Changing a minibinder against RecX, residue by residue

On the regulatory protein RecX, the binder covers a surface built from helices and the loops beside them. The patch mixes aliphatic and aromatic side chains with polar ones, among them several lysines and arginines. The binder is a helical miniprotein of 63 residues.

Target sequence: MKVKALKNSGKALDQNSLQELALRYVSKYATTRYKLTAYLQRKLREREWNGDTPPDIQPMVERFVELGYIDDALFAKNRAASLANRGYGKQRVSQALYQAGIDEDDGRDALALSDENQWEAARIFARKKSIGPFAREQHDREKQQKQLQAFLRAGHSYDIAAKFVFASPGDEVTDTH

Starting binder sequence: QEPPAGEKPEPILLVQASSTALKFKLEQLEASGNYTPENVMKAVQEVMADYKAAAKKIAEEEQ

Structure prediction before any mutation:
């Protein structure tokens, strides 16, 4: 006979206490429709349900959007700005928005902002890593190839990364358009 | 159990979270008939305390 293991991770949930968890979450963390849904689904898997009706997440999430507790487009723009200021490129921004569950419409302005900032983000990355114009000395080919891969992992396009990596110390790298 | 953060807090996302927290607290005060100057000030103070704690943590992690 297999007895279901009781995983007592906390008090049993009902619709009111599920909403209390959601309200606490949005009060502490900037979030998205997807992230809040995933959080509440995890809580429902961890804790027993003692409500009179089945748990209902989607109407709650939609109300939070209507109330302004959730704003995926604002989250996307803030995330994109934060990543760009840390020297990350558009591919990294796109990945972060996808992982946050942000749909194409809500991500549109954030990706446009990333396009506008792509050269400055790459310049920030190059400065932080002492690459190309910001290097103290000309680097050899092997080191430049490793630096190029680092740029690509940070989400920068090859064309932009190459202009920084293969520039000499003191060179000026500018938007060619 | 507290949710896993999953990502390091960023200043701009922290501001977004604080704005949401204040909006929520004020709406609760209105709904409960407790929208008074004292209760509004308490809500503002609570949000600012949470922001300060979170901002301090971000500054420590950047060193």
């Amino acid at each position: 006979m297999k007895v279901k293991a009781l995983k007592n991770s906390g008090k049993a949930l009902d619709q009111n206490s599920l909403q209390e968890l959601a309200l606490r979450y949005v009060s502490k963390y900037a979030t998205t429709r997807y992230k809040l849904t995933a959080y509440l689904q995890r809580k429902l898997r961890e804790r027993e349900w003692n409500g009179d009706t089945p748990p209902d997440i989607q109407p709650m999430v939609e109300r939070f959007v209507e109330l302004g507790y959730i704003d995926d487009a604002l989250f996307a723009k803030n995330r994109a700005a934060s990543l760009a200021n840390r020297g990350y490129g558009k591919q990294r921004v796109s990945q972060a928005l996808y992982q946050a569950g942000i749909d194409e419409d809500d991500g549109r302005d954030a990706l446009a902002l990333s396009d506008e900032n792509q050269w400055e983000a790459a310049r920030i990355f190059a400065r932080k890593k002492s690459i190309g114009p910001f290097a103290r000395e000309q680097h050899d080919r092997e080191k430049q190839q490793k630096q190029l891969q680092a740029f690509l992992r940070a989400g920068h396009s090859y064309d932009i990364a190459a202009k920084f990596v293969f520039a000499s110390p003191g060179d000026e790298v500018t938007d060619t358009h | 159990q507290e949710p896993p953060a999953g990502e390091k807090p960023e200043p701009i996302l922290l501001v977004q979270a604080s704005s949401t927290a204040l909006k929520f607290k004020l709406e609760q005060l209105e709904a409960s008939g407790n929208y008074t100057p004292e209760n509004v000030m308490k809500a503002v103070q609570e949000v600012m305390a949470d922001y300060k704690a979170a901002a301090k943590k971000i500054a420590e992690e950047e060193q």

Every structure and binding effect described here comes from computation, not from experiment. Each mutant is made from the current lead, meaning the best design up to that point, and is compared with it. The first lead is the starting design, which the model cannot place on RecX with confidence.

1. Problem: What does I12L do, exchanging isoleucine for its isomer leucine in the binder's first helix? Solution: It brings a predicted gain, and the mutant becomes the current lead. The binder now takes up a definite position, with its Leu12 against target Asn78. Leucine generally suits a helix better, which may help, but without a reliable starting structure the contacts cannot be compared.

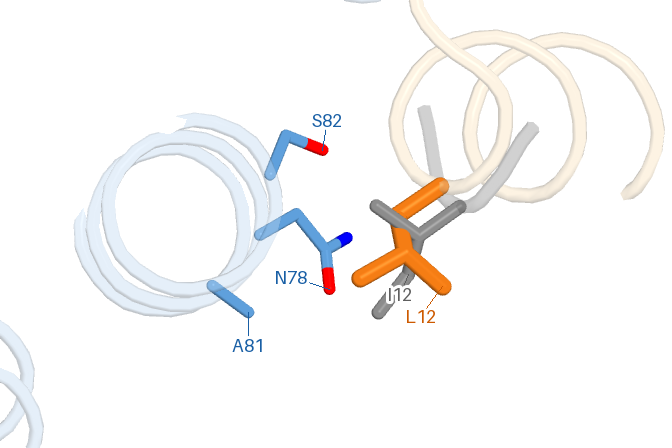
I12L beside target Asn78, Ala81 and Ser82, with the old side chain gray, the new one orange and the target's residues blue. In every panel, a dashed line is a polar contact in that particular model; the text counts only contacts that most of the models share.

2. Problem: How does L13V fare, putting a shorter, β-branched side chain at the next helical position? Solution: The predicted loss is large, and the lead stands. Binder Leu13 lies against target Ala30, Phe75 and Asn78, whereas the valine mutant has no dependable placement. Valine probably lacks the reach to cover this partly hydrophobic patch.

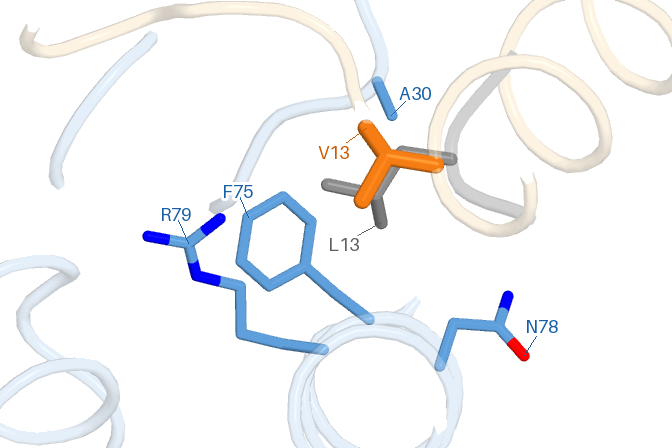
L13V with target Ala30, Phe75, Asn78 and Arg79.

3. Problem: What happens when Q16M+A17I makes two neighbors in the first helix more hydrophobic? Solution: By the model, this mutant is far less likely to bind, and it is dropped. In the lead, binder Gln16 touches target Ala30, Leu74 and Phe75 and hydrogen-bonds to Asn78, while binder Ala17 meets target Tyr29. The mutant's position is uncertain. Methionine lacks glutamine's amide and isoleucine may crowd the tyrosine, but their effects cannot be separated.

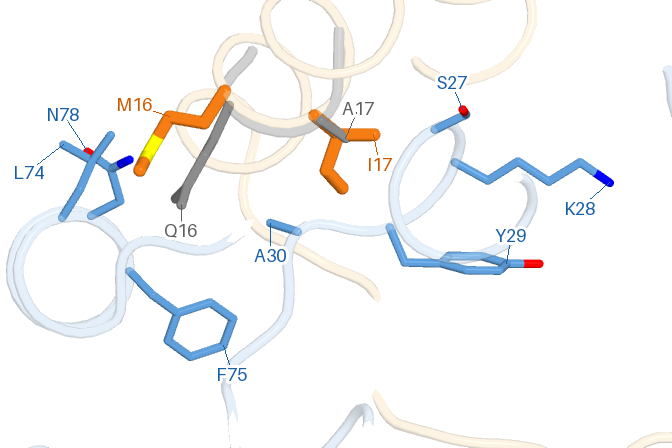
Q16M+A17I laid onto the earlier design's pose, near target Tyr29, Ala30, Leu74, Phe75 and Asn78.

4. Problem: What about Q16S+A53S, which puts a serine in each of two binder helices? Solution: The pair is predicted to be very harmful, so the lead is unchanged. The model no longer settles on a bound arrangement. Binder Ala53, in the second helix, has no consistent contact with RecX, so suspicion falls on shortening Gln16, the partner of target Asn78. An effect of Ser53 on the fold remains possible.

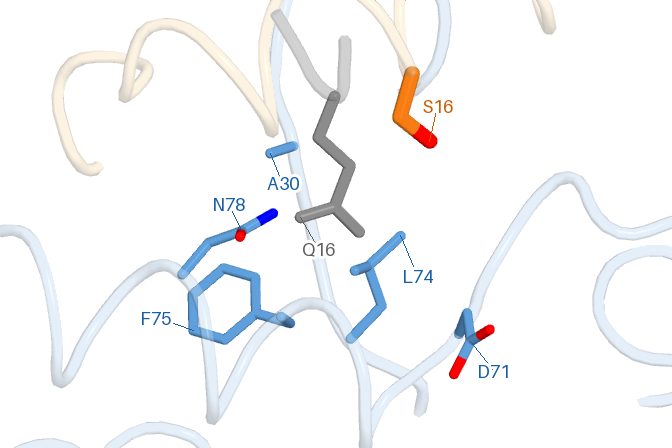
Q16S among target Ala30, Asp71, Leu74, Phe75 and Asn78.

5. Problem: What follows from E2D, which shortens an acidic side chain in the binder's opening loop? Solution: Predicted binding is about the same, and the lead keeps Glu2. The glutamate only grazes target Tyr29, Tyr39 and Arg42, and aspartate brushes Tyr39, Arg42 and Lys43 just as lightly. With the charge preserved and the contacts so loose, little seems to be at stake.

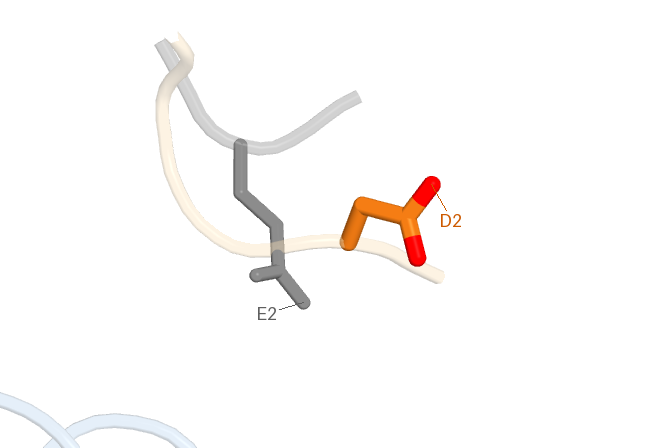
E2D with the old binder laid onto the new pose and no target residue close enough to be drawn.

6. Problem: How does E27H, farther along the first helix, affect the design? Solution: The mutant is expected to be a stronger binder and takes over as lead. Binder Glu27 touches and hydrogen-bonds to target Tyr69. Histidine does both and also reaches target Leu67, while binder Lys23 gains a hydrogen bond to the backbone of target Gly68. A ring that can hydrogen-bond plausibly suits this leucine and tyrosine surface better than a carboxylate does.

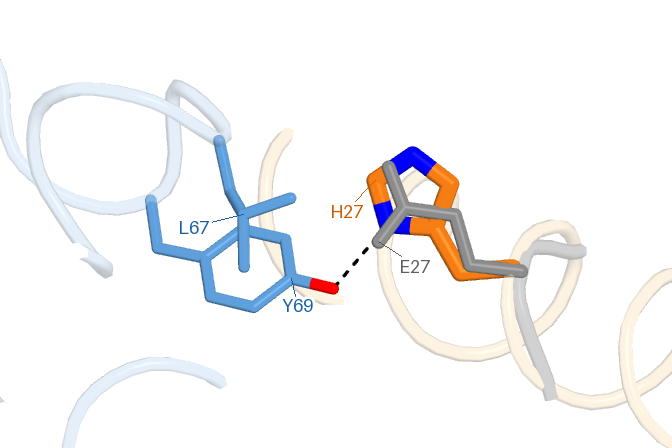
E27H next to target Leu67 and Tyr69.

7. Problem: What is the effect of T20G, which removes a side chain from the middle of that helix? Solution: A large loss is predicted, and Thr20 stays. Binder Thr20 rests on target Val26 and Tyr69, but glycine merely skims the tyrosine. Binder Ala17 picks up a contact with target Ala30, yet the bond from binder Lys23 to target Gly68 disappears. Glycine probably leaves a gap and may also loosen the helix.

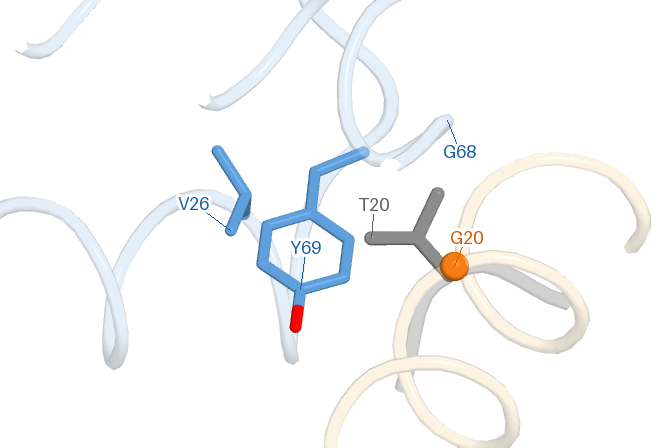
T20G with target Val26, Gly68 and Tyr69.

8. Problem: What does E10D+L12I do, shortening a loop acid and returning position 12 to isoleucine? Solution: Together the changes are predicted to be helpful, and both are carried forward. Binder Glu10 forms salt bridges with target Arg79 and Arg86 and both touches and hydrogen-bonds to Ser82; aspartate retains only the hydrogen bond. Binder Ile12 adds target Ala81 and Ser82 to leucine's contact with Asn78. Broader packing may offset the lost salt bridges, but neither change can be credited alone. Since leucine is preferred in mutant 1, the better isomer may depend on its surroundings.

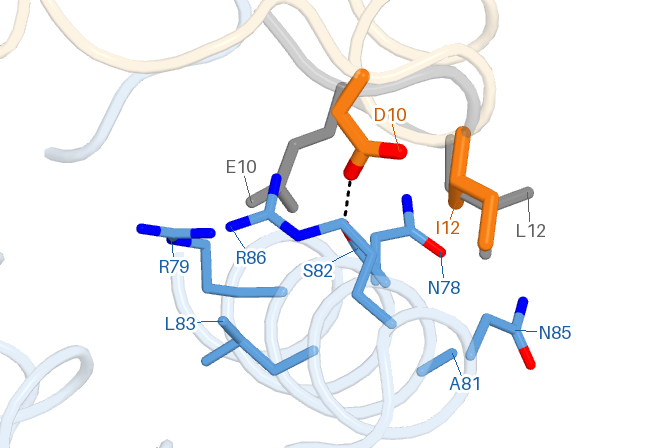
E10D+L12I facing target Asn78, Arg79, Ala81, Ser82 and Arg86.

9. Problem: How does I12T fare, keeping the β-branch in a smaller, polar side chain? Solution: A much weaker binder is expected, so the lead retains Ile12. Threonine still meets target Asn78 but gives up Ala81 and Ser82. This suggests that the position needs nonpolar bulk to lie along the target helix, and that branching alone is not enough.

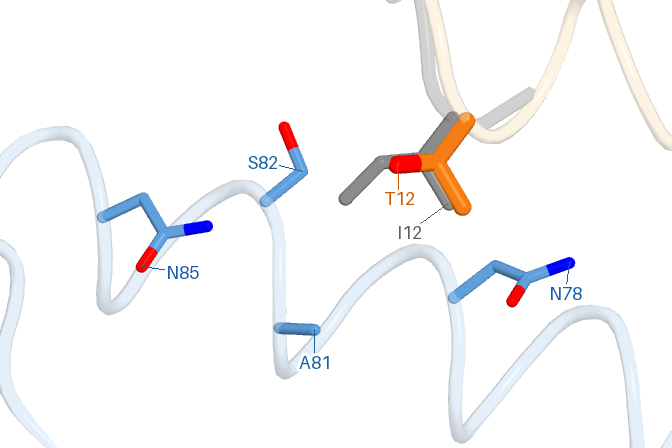
I12T beside target Asn78, Ala81, Ser82 and Asn85.

10. Problem: What happens when T20F sets an aromatic ring midway along the first helix? Solution: The model makes binding far less likely, and the change is discarded. Where binder Thr20 fits against target Val26 and Tyr69, the phenylalanine mutant cannot be positioned reliably. The ring is probably too large for the space between the proteins.

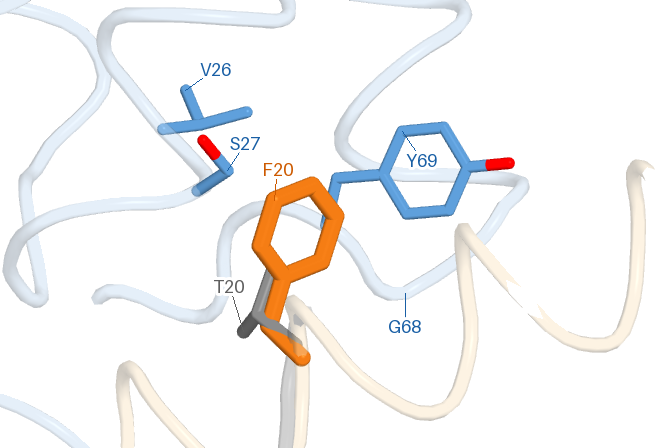
T20F near target Val26, Ser27, Gly68 and Tyr69.

11. Problem: What comes of E2S+D10K, which makes the binder's opening loop more positive? Solution: The result is a large predicted loss, and the lead holds. In the lead, binder Glu2 lightly brushes target Tyr25, Tyr29, Tyr39 and Arg42, and binder Asp10 hydrogen-bonds to target Ser82. No trustworthy complex emerges for the mutant. Lysine may be repelled by target Arg79 and Arg86, though the serine could also contribute.

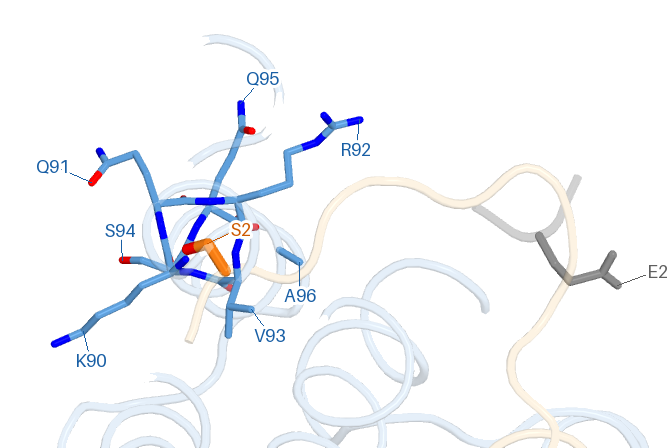
E2S laid onto the earlier design's pose, with target residues Lys90 through Ala96 drawn.

12. Problem: How does T20W+F24W, with tryptophans one helical turn apart, compare with the lead? Solution: It is predicted to be very harmful and is not kept. Binder Thr20 and Phe24 both lean on target Tyr69, and reach target Val26 and Leu23 respectively. With the tryptophans, the binding mode becomes unclear. Crowding at position 20 would agree with mutant 10, but the share owed to Trp24 is unknown.

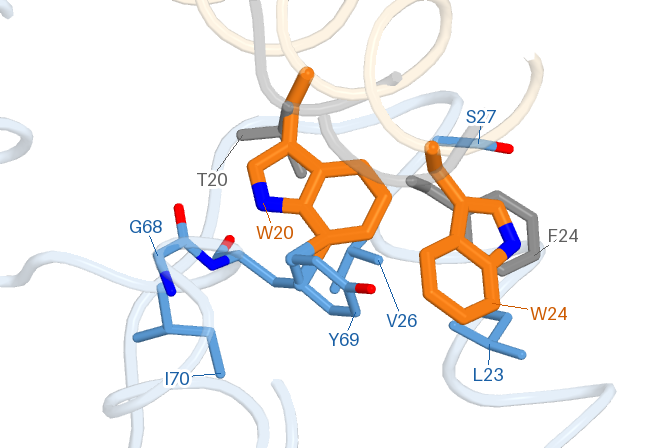
T20W+F24W with target Leu23, Val26, Ser27 and Tyr69.

13. Problem: What does Q16Y do, trading an amide for a phenol in the first helix? Solution: This mutant is expected to bind far more weakly, and Gln16 remains. Tyrosine keeps glutamine's contacts with target Ala30 and Leu74, adds Phe75, and hydrogen-bonds to the backbone of Asp71. The backbone of binder Gln1 also bonds to target Tyr29. The hydrogen bond to target Asn78 is lost, however, and the new contacts apparently do not make up for it.

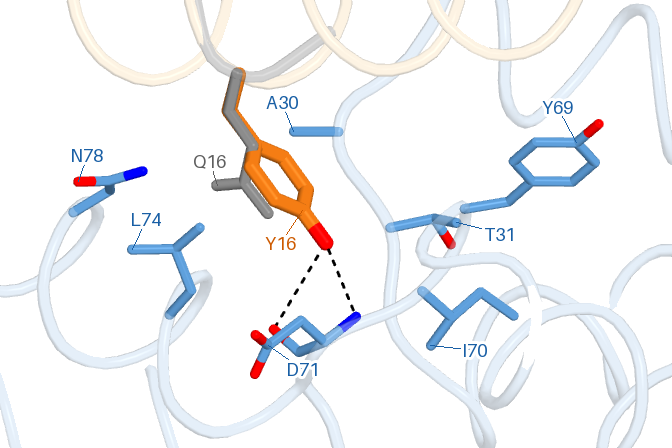
Q16Y among target Ala30, Asp71, Leu74 and Asn78.

14. Problem: What is the effect of E7D, a shorter acid in the binder's opening loop? Solution: It is predicted to be harmless but no improvement, so the lead keeps Glu7. The glutamate makes only glancing contact with target Arg79, while aspartate forms salt bridges with Lys35 and Arg79. These contacts do not explain the level result, although exposed ion pairs often contribute little because water competes for them.

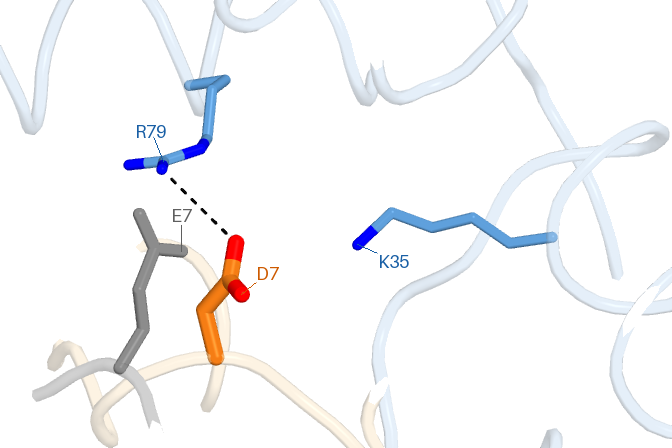
E7D with target Lys35 and Arg79.

15. Problem: What about T20I, which replaces this helical threonine's hydroxyl with an ethyl group? Solution: The predicted loss is large, and the lead is unchanged. Isoleucine touches target Val26 and Tyr69 just as threonine does, but binder Lys23 loses its hydrogen bond to target Gly68. Even this small increase in size may shift the helix enough to disturb a neighbor.

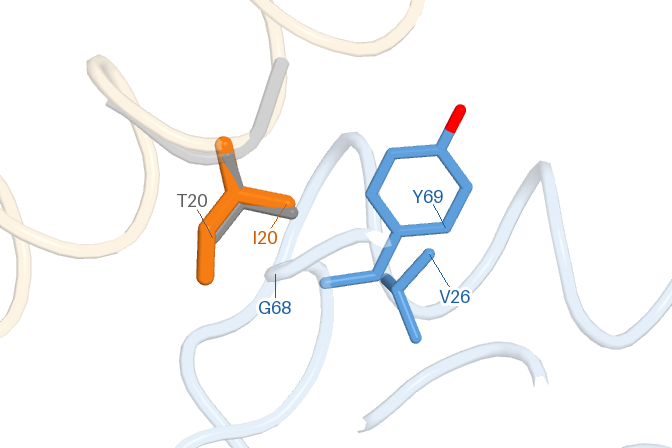
T20I beside target Val26, Gly68 and Tyr69.

16. Problem: How does F24V fare, swapping a ring in the first helix for a small aliphatic group? Solution: The mutant is more likely to bind, by the model, and becomes the current lead. Valine meets target Leu23 and Tyr69, as phenylalanine does, so the contacts alone do not account for the gain. A compact side chain may simply fit there with less strain.

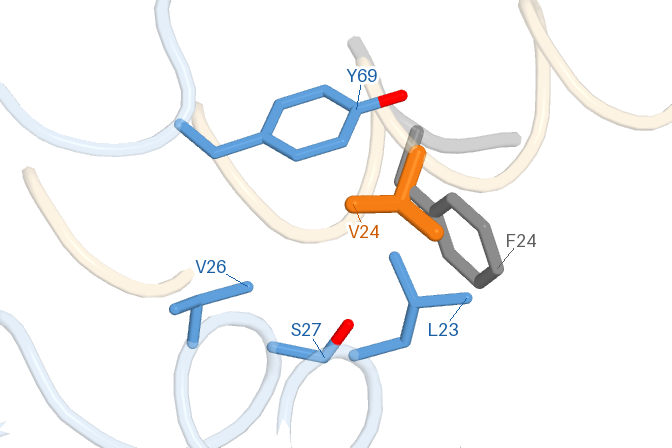
F24V near target Leu23, Val26, Ser27 and Tyr69.

17. Problem: What happens when Q16W puts an indole in the first helix? Solution: A weaker binder is expected, and the change is set aside. Tryptophan keeps contact with target Ala30 and Leu74 and adds Asp71, but makes no hydrogen bond to Asn78. Elsewhere, binder Asp10 gains a salt bridge with target Arg79, and binder Lys8 leaves target Arg86. As with tyrosine, the missing hydrogen bond is a likely cause.

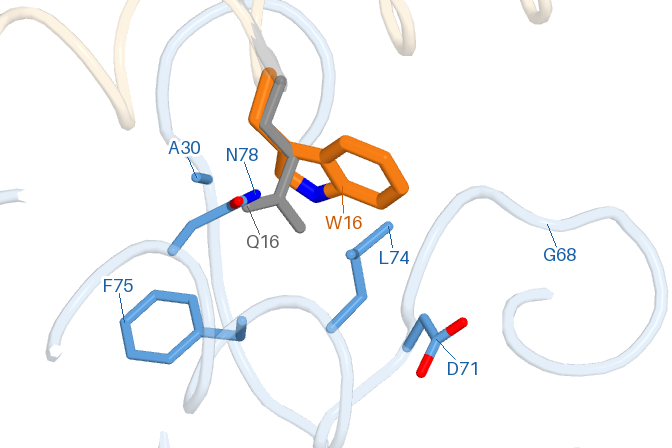
Q16W with target Ala30, Asp71, Leu74, Phe75 and Asn78.

18. Problem: What does L13M do, giving the first helix a longer, unbranched nonpolar side chain? Solution: The prediction is essentially unchanged, and the lead keeps Leu13. Methionine preserves the contacts with target Ala30, Phe75 and Asn78 and extends to Arg79. Set beside the valine mutant, this suggests that sufficient nonpolar reach matters more here than exact shape.

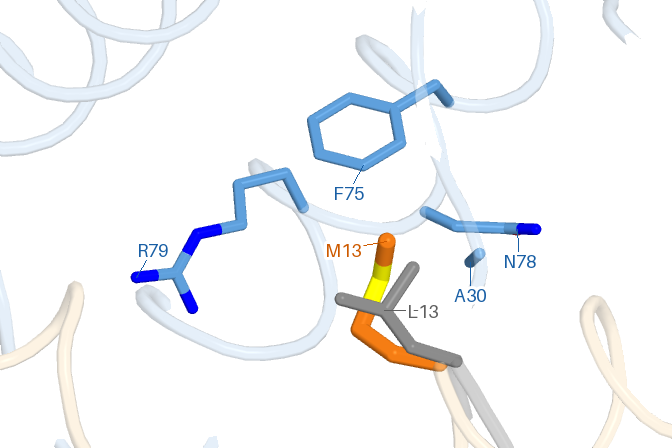
L13M facing target Ala30, Phe75, Asn78 and Arg79.

The best design overall is mutant 16, which differs from the start by E10D+F24V+E27H, position 12 having returned to isoleucine. It is predicted to be far more likely to bind than the start, and its interface is modelled with confidence.

Final binder sequence: QEPPAGEKPDPILLVQASSTALKVKLHQLEASGNYTPENVMKAVQEVMADYKAAAKKIAEEEQ

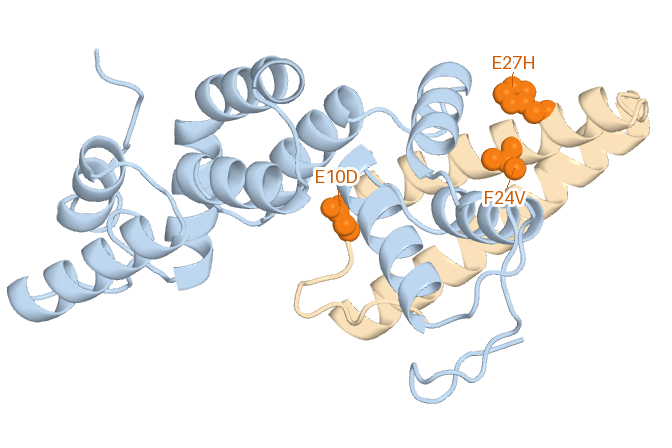
The whole final complex, with the target pale blue, the binder pale orange and the side chains that differ from the start as orange spheres.

Against RecX, the predictions favor a binder whose first helix carries most of the interface. Near target Asn78, they favor a sizeable aliphatic residue at binder position 12 (isoleucine in the final setting) and leucine or methionine at 13 to reach target Ala30 and Phe75. At 16 they favor glutamine, which hydrogen-bonds to target Asn78. Around target Tyr69, the preferred binder residues are threonine at 20, a compact valine at 24 and histidine at 27, with Lys23 bonding to the backbone of target Gly68. The binder's opening loop accepts either acid at positions 2 and 7, near basic target residues, and its Asp10 hydrogen-bonds to target Ser82.

The predictions argue against shrinking binder positions 12 or 13, placing an aromatic ring at 16, or making position 20 either glycine or something bulkier than threonine. Less certainly, because the evidence comes from paired changes, they also disfavor a more positive opening loop. On this surface they appear to reward well-sized side chains and preserved hydrogen bonds more than added contacts.